# Mutating a minibinder against an Ichthyocystis DUF721 protein

The starting design was a three-helix minibinder of 75 residues, which laid its second and third helices against a DUF721 domain-containing protein from Ichthyocystis. All structures and binding outcomes here were computed, not measured.

Target sequence: MTKEANTFGKKIGDLIEGPLGPVVRDINLTLSVRTIYSKLPPPYPTTSSHVVILRNKQLIIRANNSAAATKLRFVRESLINTLMEHGIIVEDVKILPQPNSGPVRSSS

Starting binder: SNEKEEFKKEAKFILEILKGADKKSDKKAKKLVEELRVLSETLLYFIEEDEDEEEIIKYYKLFKEFFEYVKEYIQ

Backbone model:
């Protein structure tokens, strides 16, 4: 019975070598991006948005409101450049609205 | 489908549980909790955007693997 981080580290190594390896890589890369993003200064809307996933060089960020989405649009290229400086290659940033609060067409 | 609704419910449930785990995790457990959080949020995103089912299943499998190791820290 293994509960220690050492044991889980070995299990992660097995996962990396198996069919889920690419997914583990995506998650680890996403965590690195989250760490970098959380430390960026204004005008990055870091407290009103969050990184969802970096996959296939596309970074998905969800904006909590339209103001955050607008700010993300303005800093999009700066974010790509900043991540590149950290050795993380991003070719596209997709900004998602809140699923239930966007200004989409309403149904009464 | 019914499968996607079940995956969504599991991801939402885990995200609620992880809110309580942040304060009590040691340094190594915090990384594991963060990985599970990313997986949960990614699953919700993929389901909301009607992503390819094969991709959803891959991320769900990893979600289950991580949850098995983390659940002893979030009780």
């Amino acid at each position: 019975m293994t509960k220690e981080a050492n044991t889980f580290g070995k299990k992660i190594g097995d996962l990396i070598e198996g069919p889920l390896g690419p997914v583990v890589r995506d998650i680890n890369l996403t965590l690195s991006v989250r760490t970098i993003y959380s430390k960026l200064p204004p005008p990055y809307p870091t407290t009103s948005s969050h990184v969802v996933i970096l996959r296939n060089k596309q970074l998905i960020i969800r904006a909590n409101n339209s103001a955050a989405a607008t700010k993300l649009r303005f800093v999009r290229e700066s974010l790509i450049n900043t991540l590149m400086e950290h050795g993380i290659i991003v070719e596209d940033v997709k900004i998602l609205p809140q699923p239930n609060s966007g200004p989409v067409r309403s149904s009464s | 489908s019914n499968e996607k609704e079940e995956f969504k419910k599991e991801a939402k449930f885990i995200l609620e549980i992880l809110k309580g785990a942040d304060k009590k995790s040691d340094k190594k457990a915090k990384k594991l909790v963060e990985e599970l959080r990313v997986l949960s949020e990614t699953l919700l995103y993929f389901i909301e955007e009607d992503e390819d089912e094969e991709e959803i299943i891959k991320y769900y499998k990893l979600f289950k693997e991580f949850f098995e190791y983390v659940k002893e820290y979030i009780q």

Binder helix 3 rested on hydrophobic residues of the target's helices, including F8, I12, L15, L20 and V23. Helix 2 ran past target I27 and R34 to the strands carrying I53, I60 and L96, where binder glutamates paired with target R55 and R62. Each mutant was made from the best design so far, called the parent sequence, and mutated positions always refer to the binder.

## 1. Positions 54 and 59

This mutant changed E to K at position 54 and Y to W at position 59, both in helix 3. E54 had no lasting contact, while Y59 lay against target V23 and hydrogen-bonded to target D26. Relative to the parent sequence, the pair was predicted to be detrimental to binding, and it was dropped.

W59 spread over target V23, D26, I27 and I53 but lost the hydrogen bond, and K54 stayed free. The wider ring may not have made up for the missing hydroxyl.

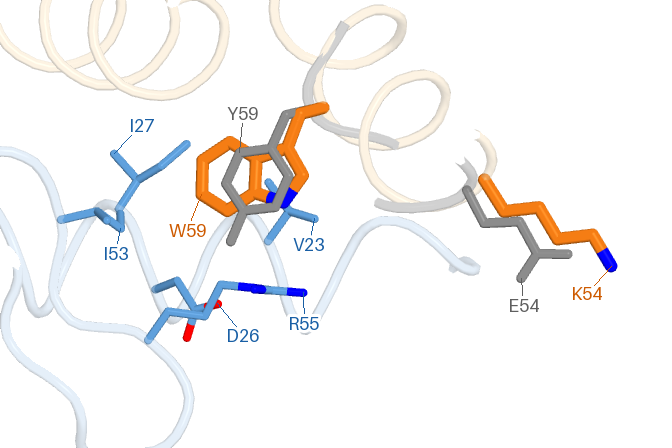
Y to W at position 59 and E to K at position 54, with old side chains gray, new ones orange, and target V23, D26, I27, I53 and R55 blue. Only one of the repeated predictions is pictured each time, with dashes for its possible hydrogen bonds; the discussion ignores those that don't recur across predictions.

## 2. Positions 72 and 73

Late in helix 3, the mutations were E to L at position 72 and Y to F at position 73. E72 was off the interface, and Y73 only grazed target E4 and A5. The mutant showed essentially no change in predicted affinity and was not kept.

L72 reached target E4 while F73 lost touch, suggesting that this edge contributed little.

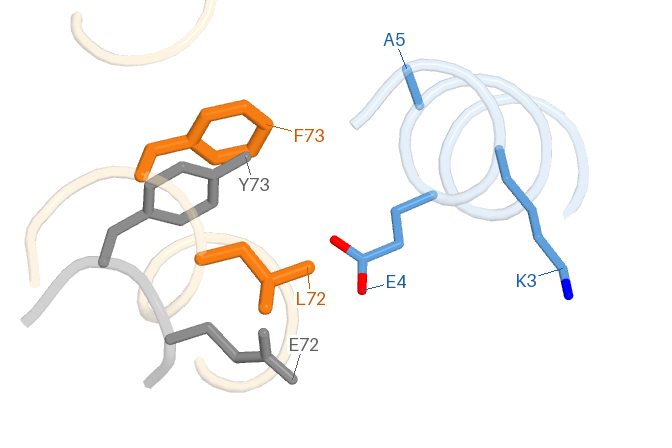
E to L at position 72 and Y to F at position 73, near target K3, E4 and A5.

## 3. Positions 35, 41 and 58

Helix 2 took E to I at position 35 and E to D at position 41, and helix 3 took K to R at position 58. E35 had leaned on target I27 and L31, E41 had paired with target R34, and K58 had brushed target L20 and V23. Together the mutations improved predicted binding, and this became the parent sequence.

I35 settled against target F8 and I27, D41 kept the salt bridge, and R58 lay more fully on target L20 and V23. Replacing a charge in a hydrophobic patch plausibly helped, though no mutation was tested alone.

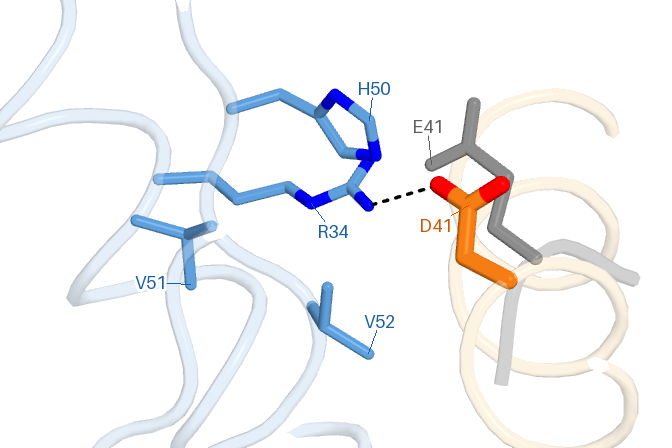
E to D at position 41, with target R34, H50, V51 and V52.

## 4. Positions 37, 39 and 46

Helix 2 was changed by R to K at position 37, L to F at position 39 and F to L at position 46. R37 had skimmed target R34, L39 had met target I27, and F46 had rested on target R55. What followed was a large impairment of modelled binding, so the parent sequence stood.

K37 made no steady contact, F39 still met target I27, and L46 scarcely reached target R55. Binder L32 and F66 also lost target F8 and L15, respectively. Removing a flat ring from the arginine and crowding position 39 were both possible causes.

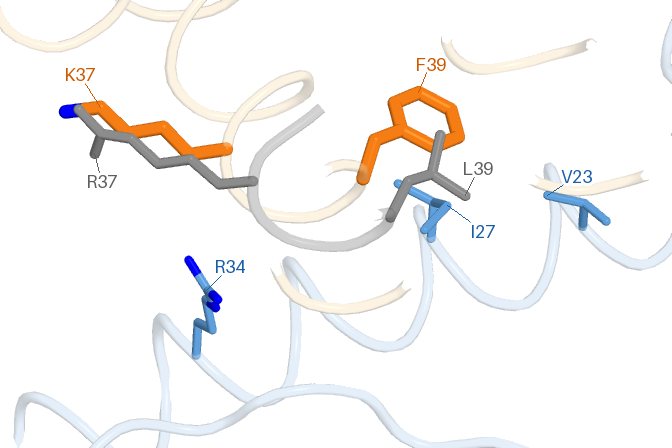
L to F at position 39 and R to K at position 37, with target V23, I27 and R34.

## 5. Positions 45 and 49

This mutant carried Y to W at position 45 and E to Y at position 49, in helix 2. Y45 had covered target I60 and L96, and E49 had formed a salt bridge with target K94. The pair was predicted to be highly detrimental and was discarded.

W45 covered the same residues, but Y49 found no partner, and binder E65 left target L15. The lost charge pair, or an awkward fit of the larger ring, could explain the drop.

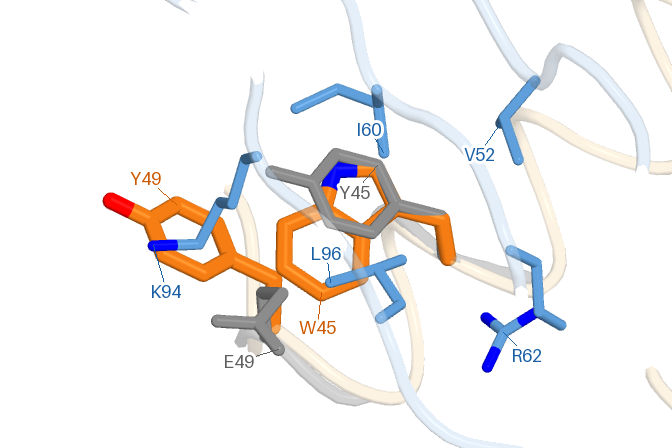
Y to W at position 45 and E to Y at position 49, with target V52, I60, R62, K94 and L96.

## 6. Positions 42, 48 and 65

The mutations were T to N at position 42, E to Q at position 48 and E to W at position 65. In helix 2, T42 had hydrogen-bonded to the backbone of target V52 and touched target I53, while E48 had paired with target R62 and touched target P99. In helix 3, E65 had paired with target K11 and lain on target L15. The mutant showed a large loss of predicted affinity and was rejected.

It could not be placed reliably on the target, so its contacts were unknown. Removing salt bridges while altering a backbone hydrogen-bond partner may have been too disruptive.

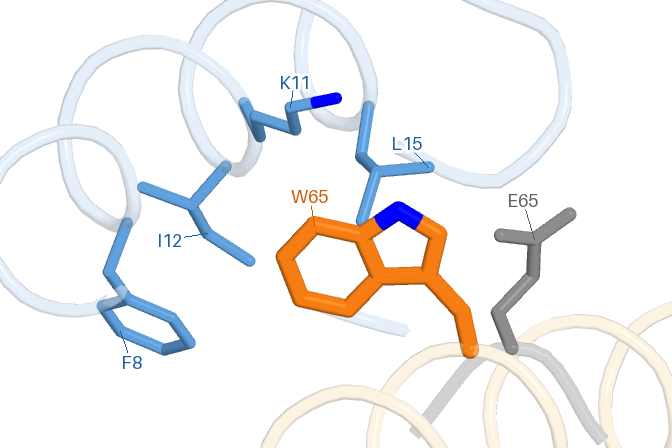
E to W at position 65, with target F8, K11, I12 and L15.

## 7. Positions 32, 39 and 58

Here L to R at position 32 and L to V at position 39, in helix 2, accompanied R to K at position 58. The leucines had touched target F8 and I27, respectively, and R58 had touched target L20 and V23. The set impaired computed binding and was left behind.

Each new residue kept those partners, although binder K61 lost target L20 and binder L62 lost target L15. A charge beside target F8 or thinner cover of target I27 may have hurt, but the contacts did not settle it.

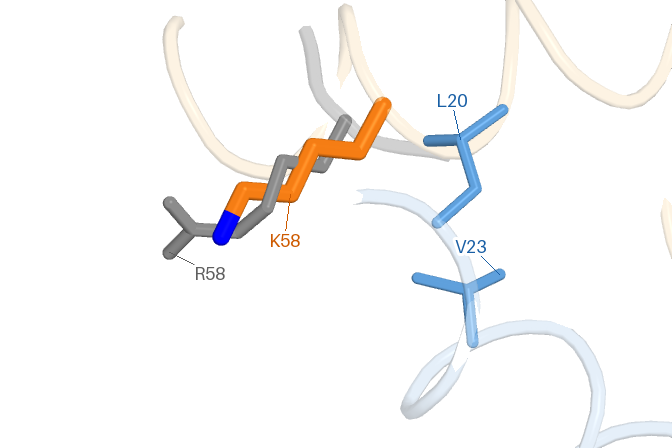
R to K at position 58, beside target L20 and V23.

## 8. Position 46

The binder was changed only by F to Y at position 46, where the ring had lain against target R55. The predicted result was severe impairment, and F46 stayed.

Y46 made only glancing contact with target I53 and R55, while neighbouring binder Y45 gained a hydrogen bond to target K94. The added hydroxyl apparently kept the ring from seating. Leucine had also largely lost this contact, suggesting a site shaped for phenylalanine.

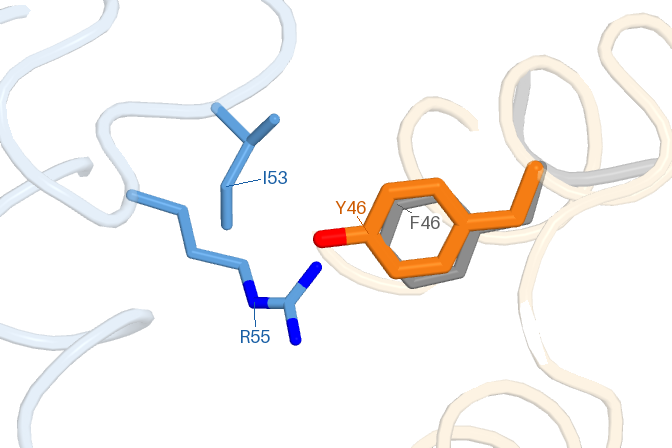
F to Y at position 46, beside target I53 and R55.

## 9. Positions 39 and 49

This mutant combined L to T at position 39 with E to I at position 49. L39 had rested on target I27, and E49 had paired with target K94. The combination was predicted to be detrimental and was not adopted.

T39 hardly reached target I27, I49 had no partner, and binder R37 came near the like-charged target R34. Weaker hydrophobic contact and the missing K94 pairing probably outweighed a new salt bridge between binder E34 and target R34.

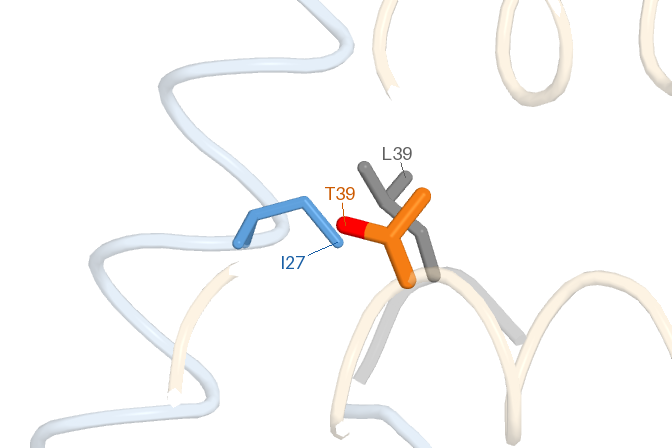
L to T at position 39, beside target I27.

## 10. Position 70

The single mutation was V to L at position 70, a helix 3 site with no lasting target contact. The mutant showed a gain in predicted affinity and became the parent sequence.

L70 did not engage the target either, so contacts did not explain the gain. The larger side chain may have steadied the binder's own helices.

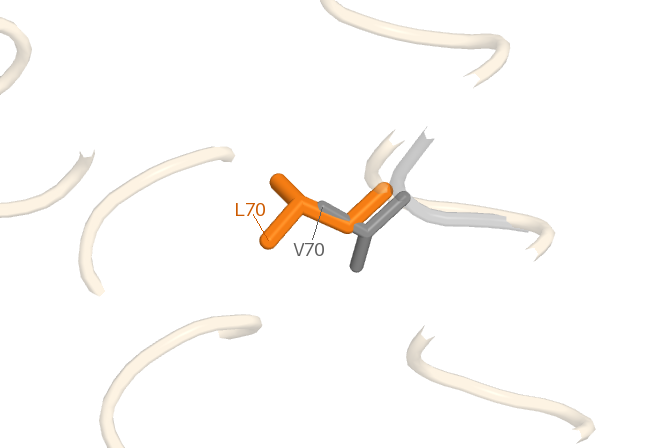
V to L at position 70, with no target residue near enough to draw.

## 11. Positions 62 and 65

Helix 3 received L to V at position 62 and E to I at position 65. L62 had touched target L15, L20, V23 and V24, while E65 had paired with target K11 and lain on target L15. The mutations improved modelled binding, and both were carried forward.

V62 kept only target L20 and V23, I65 held target L15 without the salt bridge, and binder I35 re-established contact with target I27. Isoleucine may have suited the target leucine better, with valine making room, though their effects were not separated.

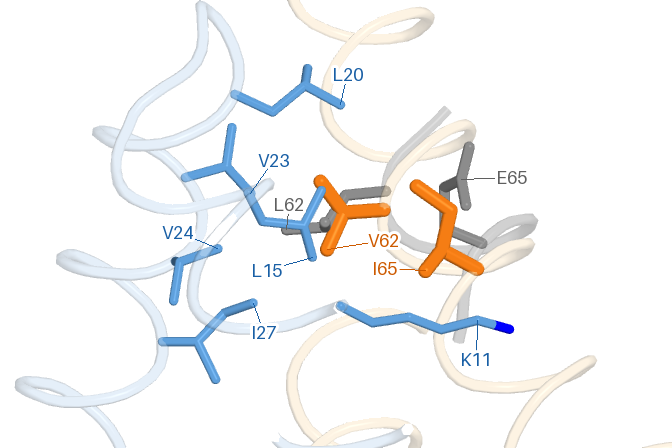
L to V at position 62 and E to I at position 65, with target K11, L15, L20, V23, V24 and I27.

## 12. Positions 42, 48 and 75

The binder was altered by T to M at position 42, E to W at position 48 and Q to K at position 75. T42 had engaged the target's V52 backbone and I53, E48 had paired with target R62, and terminal Q75 had been free. Impairment of predicted binding followed, and the parent sequence remained.

M42 touched target I27, T30 and I53, W48 met target P99, and K75 stayed free. The added nonpolar contact seemingly did not repay the lost hydrogen bond and salt bridge.

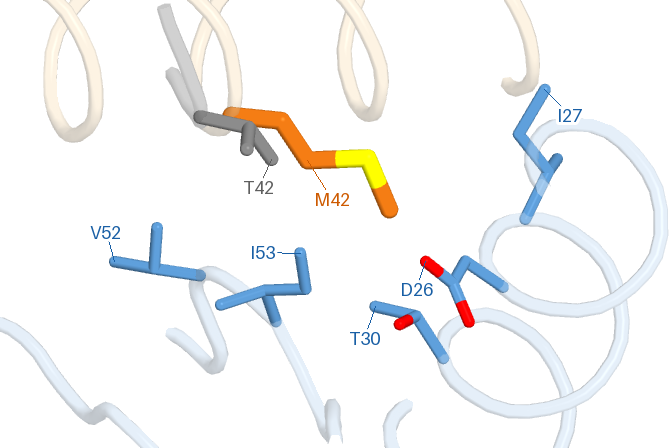
T to M at position 42, with target D26, I27, T30, V52 and I53.

## 13. Positions 55 and 62

This helix 3 mutant had E to K at position 55 and V to M at position 62. E55 had formed a salt bridge with target R55, and V62 had sat on target L20 and V23. The pair was predicted to be detrimental and was set aside.

K55 put a positive charge beside target R55, which also lost its pairing with binder E51, making repulsion a likely cause. M62 regained the wider contacts of the earlier leucine, but mutant 11 had suggested that these were dispensable.

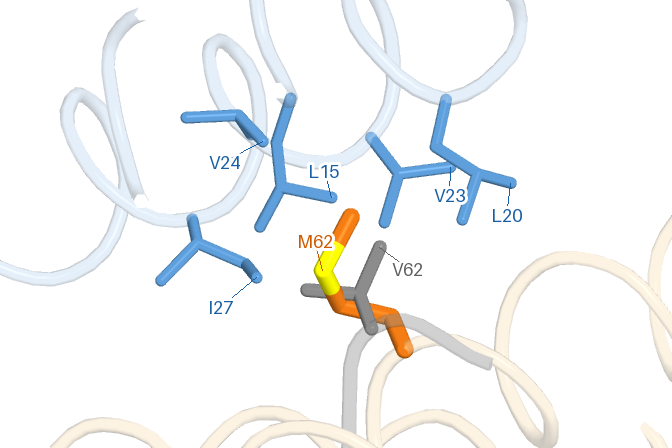
V to M at position 62, with target L15, L20, V23, V24 and I27.

## 14. Positions 37 and 69

The mutations were R to E at position 37, which had grazed target R34, and Y to E at position 69, in helix 3, which had lain on target F8 and K11. Predicted affinity was about unchanged, so the parent sequence was retained.

E37 still only grazed target R34, while E69 formed a salt bridge with target K11. That pairing may have offset the loss of the ring.

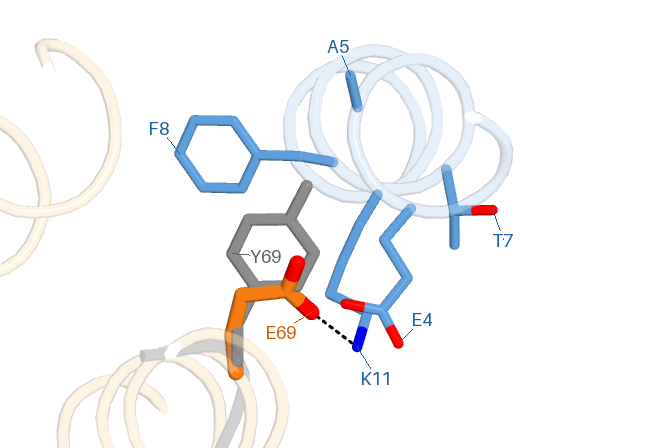
Y to E at position 69, with target E4, A5, T7, F8 and K11.

## 15. Positions 38, 48 and 59

This mutant joined V to Y at position 38, E to Q at position 48 and Y to F at position 59. V38, in helix 2, had nestled among target T30, L31 and R34. E48 had paired with target R62, and Y59 had touched target V23 and hydrogen-bonded to target D26. The set greatly impaired computed binding and was dropped.

Y38 stretched to target V52 and I53, Q48 held target R62 by only a hydrogen bond, and F59 could not bond to target D26. Crowding at position 38 and the weakened polar contacts could each have contributed.

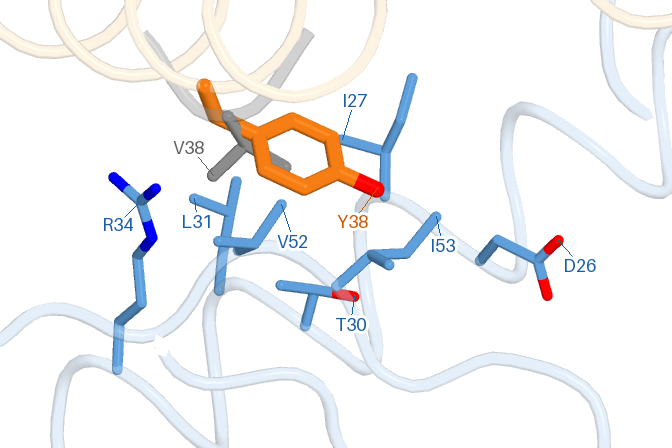
V to Y at position 38, with target D26, I27, T30, L31, R34, V52 and I53.

## 16. Position 4

The binder was changed by K to R at position 4, in helix 1 and off the interface. No net effect on binding was predicted, and K4 stayed.

R4 likewise made no steady contact, as might be expected of a swap that preserved charge away from the target.

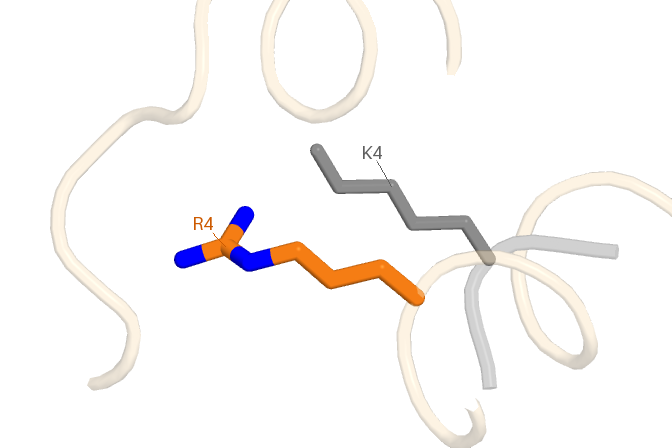
K to R at position 4, with the old binder laid onto the new pose and no target residue near enough to draw.

## The resulting design

Mutant 11 was the best overall, with a confidently modelled interface and far better predicted binding than the start. It carried I35, D41 and R58 from mutant 3, L70 from mutant 10, and its own V62 and I65.

Final binder: SNEKEEFKKEAKFILEILKGADKKSDKKAKKLVEILRVLSDTLLYFIEEDEDEEEIIRYYKVFKIFFEYLKEYIQ

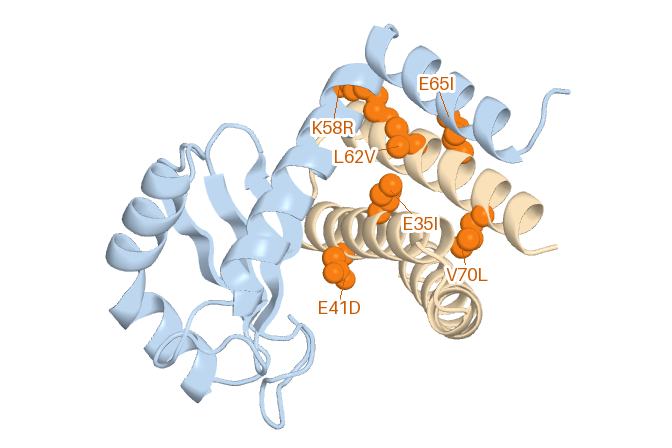
The final complex, with the target pale blue, the binder pale orange and side chains that differ from the start as orange spheres.

Against the target's helices, the predictions favored modestly sized hydrophobic side chains: binder I35 and L39 on target I27, V38 by target T30, V62 on target L20 and V23, and I65 on target L15. Binder L32, R58 and F66 completed this face. The clearest single preferences were phenylalanine at position 46, against target R55, and leucine over valine at position 70, off the interface.

The favored designs also kept specific polar contacts, although this evidence came from combined mutations. Binder T42 hydrogen-bonded to the target's V52 backbone, and Y59 to target D26. Acidic residues faced the basic strands, with binder E48 on target R62, E49 on target K94, and E51 and E55 on target R55, while D41 ended up hydrogen-bonded to target H50.

Positions 4, 37, 69, 72 and 73 tolerated some change. The predictions argued against tyrosine at position 46 and, less directly, against bulky residues at 38 or 42, replacing L39, removing the hydroxyl of Y59, or neutralizing or reversing the acidic residues facing the strands.